# Shaping a minibinder for a polyhydroxyalkanoic acid system protein

The target was a polyhydroxyalkanoic acid system protein from Planctomycetia, possibly a single domain of it. All structures and binding effects here were computed; none were measured.

Target: MPKVSVHVAHDKQPDDALAIVQPALEKTVRDFQGRDLEVDWQDTRGTFSFKSMAFTIKGHVAIQDEAVVVDIDLPFAAMMFKEKAEKALKKNISRAFEQA

Starting design: SSSSRRRRGRGGGGDDAEERARRAYLIRLLRELDALIRDLKENVRTMPPEERRRKIRRAREVSLILWRAFLGPDPEAFDKYMAEVEANIYSN

The 92-residue binder sat against a largely hydrophobic patch. Its first helix, from I27 to K41, crossed target M53, A54, F55, F76 and A77, with binder D34 hydrogen-bonding to the backbone of the last two. Its second helix mainly covered target M80 and F81, and its third met target M79 and M80. The starting design was the first lead.

## 1. L66->N and Y81->V

Binder L66 rested on target M80, and binder Y81 on target M79 and M80. With these substitutions, predicted affinity fell sharply below the current lead's. Both replacements kept their partners, but binder D34 lost its hydrogen bond to target F76. A polar amide and a small valine probably covered the methionines poorly.

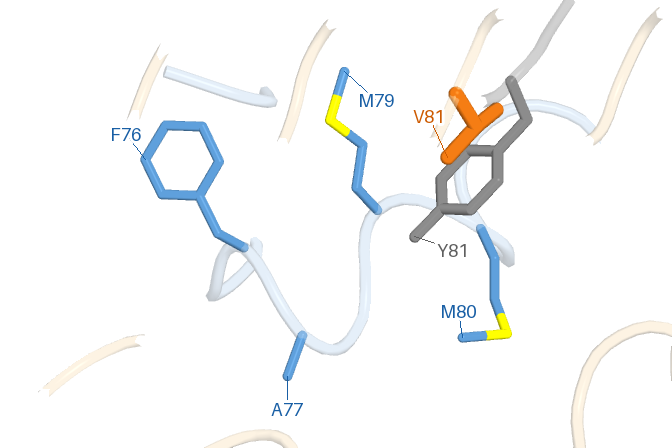
Y81->V near target F76, M79 and M80, with the old side chain gray, the new one orange and target residues blue. These views use one predicted model apiece and draw its polar contacts as dashes; the text follows the consensus of the predictions, so the two can differ.

## 2. R31->L and K41->E

Binder R31 contacted target A54, and binder K41 lay against target F76. The variant was likely a poorer binder than the current lead. L31 shifted to target F55, E41 stayed on F76, and binder L30 gained target A77. Glutamate may have suited the aromatic ring less than lysine's long, positive side chain.

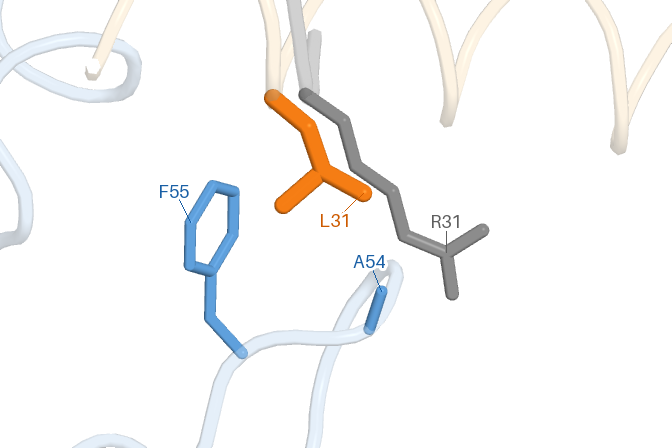
R31->L beside target A54 and F55.

## 3. L30->F and L33->M

Binder L30 touched target M53 and F55, while binder L33 touched target A77. The affinity prediction came back lower. F30 additionally reached target A77 and F81, and M33 kept A77, but D34's backbone hydrogen bonds vanished. Together, the new side chains may have crowded A77.

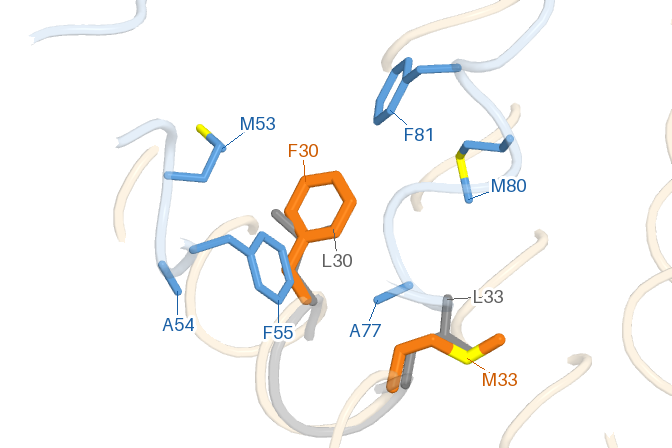
L30->F and L33->M among target M53, F55, A77 and F81.

## 4. L30->F and E84->R

Binder L30 again started on target M53 and F55; binder E84 only grazed target M79. Given these substitutions, the target was predicted to find a tighter partner, and the variant became the current lead.

F30 added target A77 and F81, although binder F70 lost target M53. R84 formed a salt bridge with target E83. This time L33 and D34's hydrogen bonds remained. Fuller packing and complementary charge could both have helped.

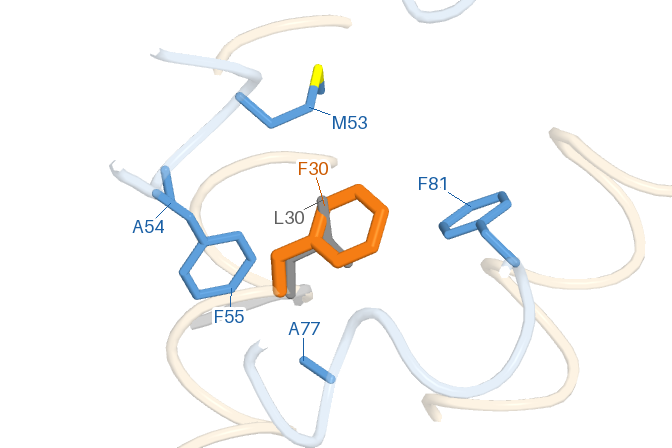
L30->F among target M53, F55, A77 and F81.

## 5. F70->K and R84->A

Binder F70 lay against target F81, and binder R84 paired with target E83. Modelled affinity decreased relative to the current lead. K70 still met F81, but alanine could not form the salt bridge. Losing that pairing and putting charge on a hydrophobic surface were both plausible costs.

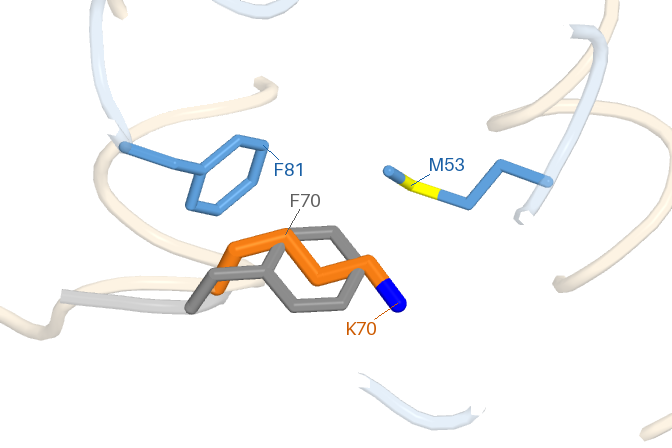
F70->K near target M53 and F81.

## 6. R31->L and S63->H

Binder R31 touched target A54, while binder S63 brushed target M80. This pair likely made a weaker binder. Contacts were essentially unchanged and offered no explanation, although R31->L had now appeared in two unfavorable variants.

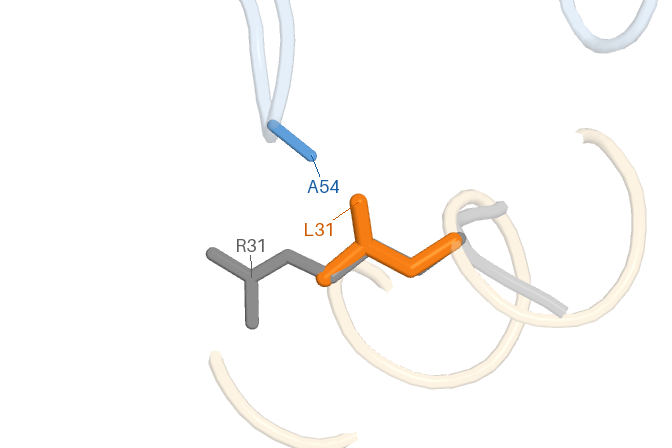
R31->L beside target A54.

## 7. L66->A and L71->F

Binder L66 and L71 both covered target M80, with L71 also meeting target F81. The prediction showed a large drop in affinity. Those contacts persisted, yet D34's backbone hydrogen bonds were lost. Shrinking one side chain while enlarging another perhaps altered how the binder sat.

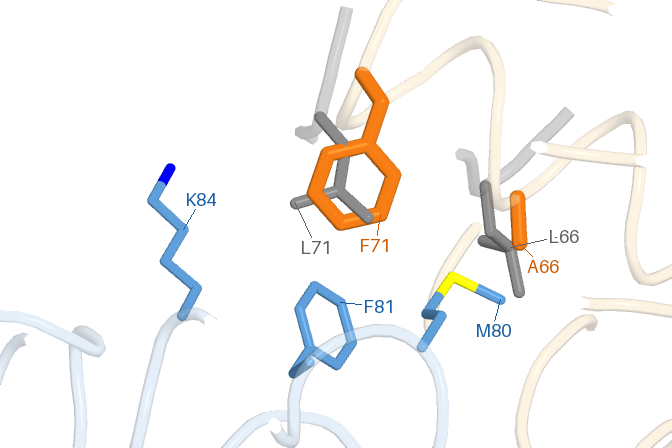
L66->A and L71->F near target M80, F81 and K84.

## 8. Y81->T and R84->K

Binder Y81 spanned target M79 and M80, and binder R84 paired with target E83. The target was expected to hold this variant more loosely.

Lysine preserved the salt bridge, but T81 lost target M79 and binder F30 lost target A77. New contacts from binder S63, F70 and L71 evidently did not compensate. Threonine was probably too small to replace the ring.

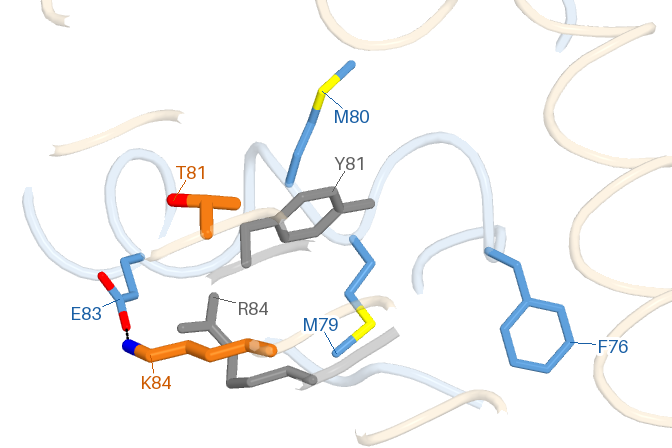
Y81->T and R84->K near target M79, M80 and E83.

## 9. D34->V and F70->T

Binder D34 touched target F55 and A77 and bonded to the backbone of F76 and A77; binder F70 met target F81. Predicted affinity decreased greatly. No reliable bound arrangement emerged, leaving only chemistry to reason from: valine's side chain cannot hydrogen-bond, and threonine offers little hydrophobic surface.

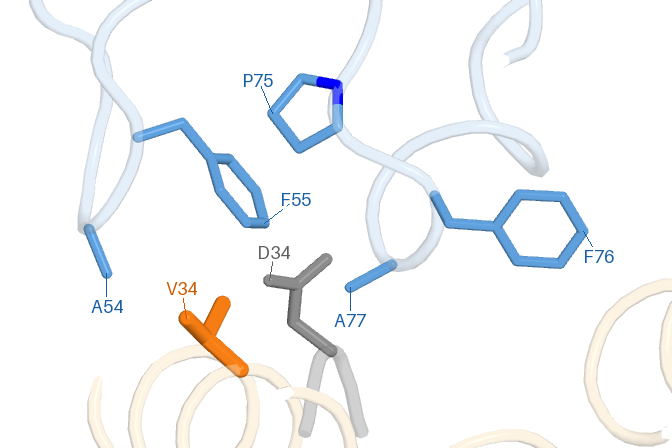
D34->V with target F55, P75, F76 and A77.

## 10. R23->K and F70->M

Binder R23 skimmed target M53, and binder F70 rested on target F81. The result was likely a poorer binder than the current lead. Both contacts survived, and binder L71 gained target K84. Since lysine, threonine and methionine at 70 all accompanied declines, an aromatic ring may have fitted F81 better.

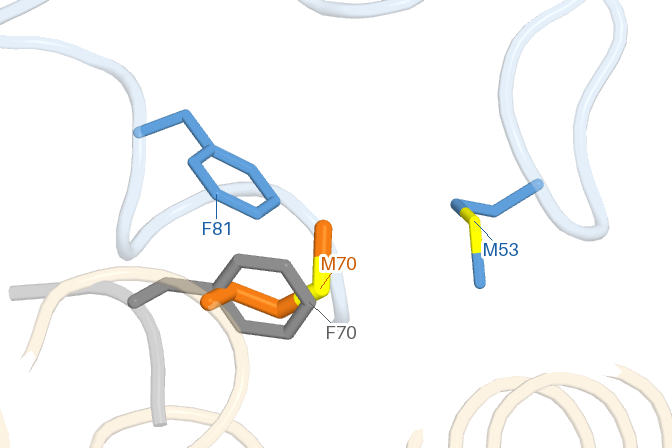
F70->M near target M53 and F81.

## 11. K41->M and R84->F

Binder K41 lay along target F76, and binder R84 bridged to target E83. Computed affinity was far lower. M41 retained F76, while F84 exchanged the salt bridge for packing on target M79. Hydrophobic contact seemed a poor replacement for the charge pair, though K41->M may have shared the cost.

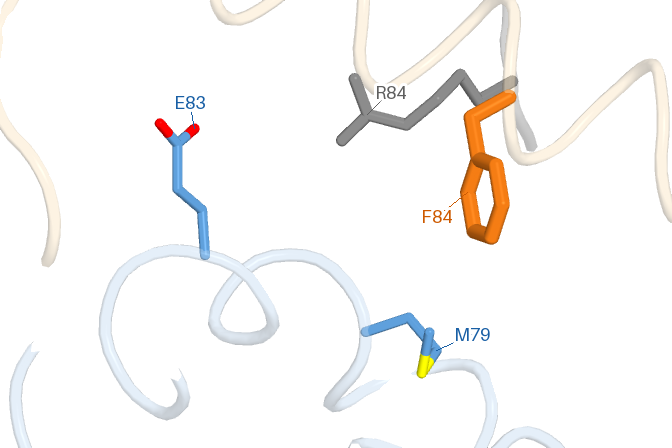
R84->F near target M79 and E83.

## 12. R23->N and L66->I

Binder R23 had a marginal contact with target M53, and binder L66 sat on target M80. The target was predicted to hold this variant about as tightly as the current lead, which stayed. N23 remained marginal, while I66 touched target M80 and F81. Unlike asparagine or alanine, isoleucine preserved leucine's hydrophobic bulk, probably explaining the tolerance.

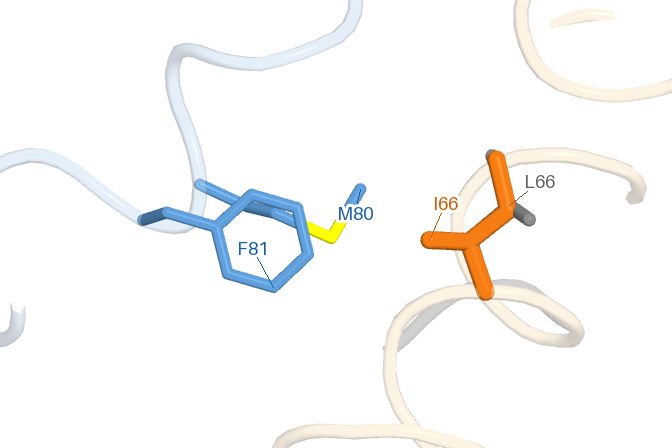
L66->I beside target M80 and F81.

## 13. S3->L and D34->E

Binder S3, in a loop, had no lasting target contact. Binder D34 touched target F55 and A77 and bonded to the backbone of F76 and A77. Predicted affinity increased, making this variant the current lead.

E34 kept the hydrogen bonds and lay against target F55, P75 and F76, while binder R38 gained F76. The longer acid perhaps reached the backbone more comfortably. L3 made no steady contact, so D34->E was the likelier contributor, though it was not tested alone.

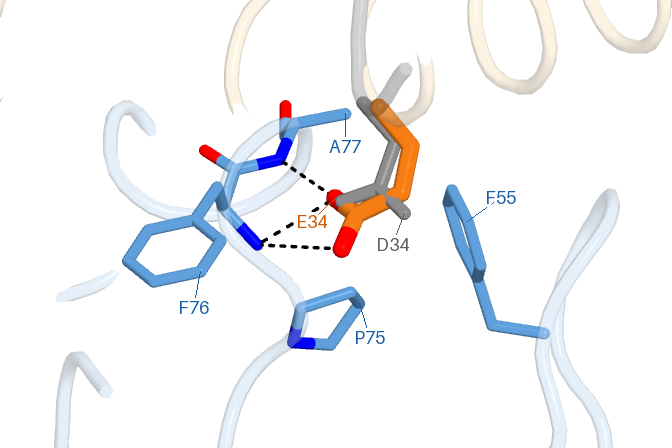
D34->E with target F55, P75, F76 and A77.

## 14. L33->S and Y81->L

Binder L33 covered target A77. Binder Y81 covered target M79 and M80 and now also hydrogen-bonded to M80's backbone. This variant was likely a much poorer binder, and its placement on the target was uncertain. Serine would have removed hydrophobic cover, and leucine lacked tyrosine's ring and hydroxyl; either could have mattered.

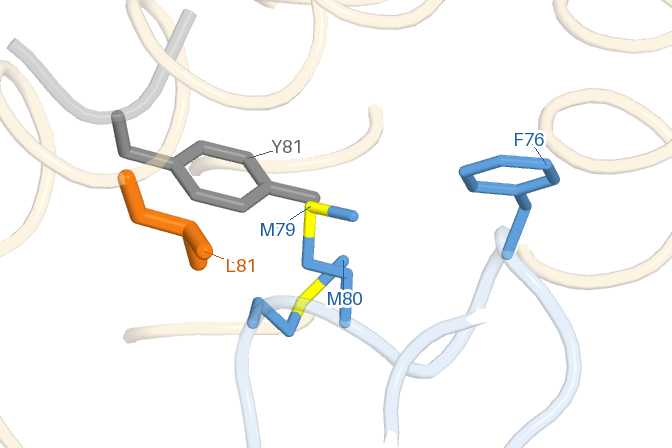
Y81->L with target F76, M79 and M80.

## 15. R38->E and L71->H

Binder R38 leaned on target F76, and binder L71 on target M80 and F81. The affinity prediction went down. E38 nearly lost F76. H71 hydrogen-bonded to target K84 and the M80 backbone but left F81. The new polar bonds apparently did not repay the lost packing on the phenylalanines.

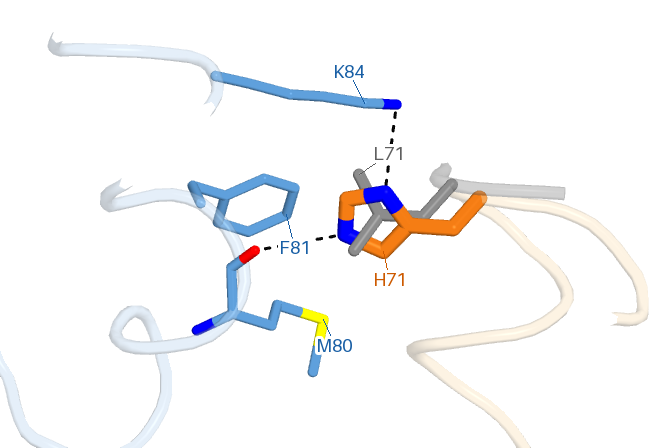
L71->H near target M80, F81 and K84.

## 16. L71->M and N88->A

Binder L71 touched target M80 and F81, while binder N88 grazed target F76. The target was expected to find an equally tight partner, and the current lead stayed. M71 kept leucine's contacts and added target K84, A88 brushed target M79, and binder V85 lost M79. Flexible, nonpolar methionine seemed an adequate stand-in for leucine.

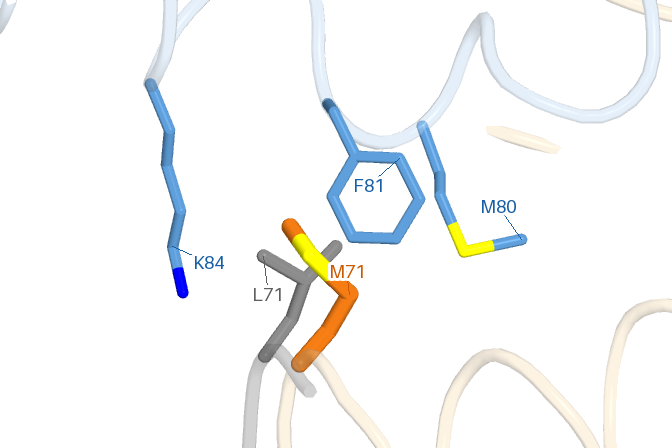
L71->M near target M80, F81 and K84.

## The final design and what the target favored

Variant 13 was the best overall, carrying S3->L, L30->F, D34->E and E84->R. It was predicted to bind far better than the starting design, with a confidently modelled interface.

Final design: SSLSRRRRGRGGGGDDAEERARRAYLIRLFRELEALIRDLKENVRTMPPEERRRKIRRAREVSLILWRAFLGPDPEAFDKYMARVEANIYSN

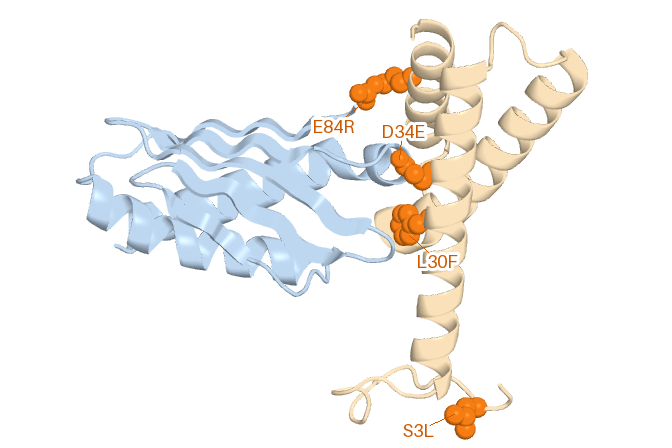
The whole final complex, with the target pale blue, the binder pale orange and side chains differing from the start as orange spheres.

Because substitutions came in pairs, individual preferences remained inferences. The predictions favored an acid at binder position 34, preferably glutamate, bonding to the backbone of target F76 and A77. Around it they favored phenylalanine at 30, filling the space among target M53, F55, A77 and F81, with leucine retained at 33.

Over target M79, M80 and F81, they favored hydrophobic cover from the binder: leucine or isoleucine at 66, phenylalanine at 70, leucine or methionine at 71, and tyrosine at 81. At the rim, they favored binder R84 opposite target E83, R31 by target A54, and R38 and K41 along target F76.

The predictions disfavored small or polar replacements in the hydrophobic center, glutamate at binder 38 or 41, loss of the salt bridge, and combinations that disturbed the backbone hydrogen bonds from position 34.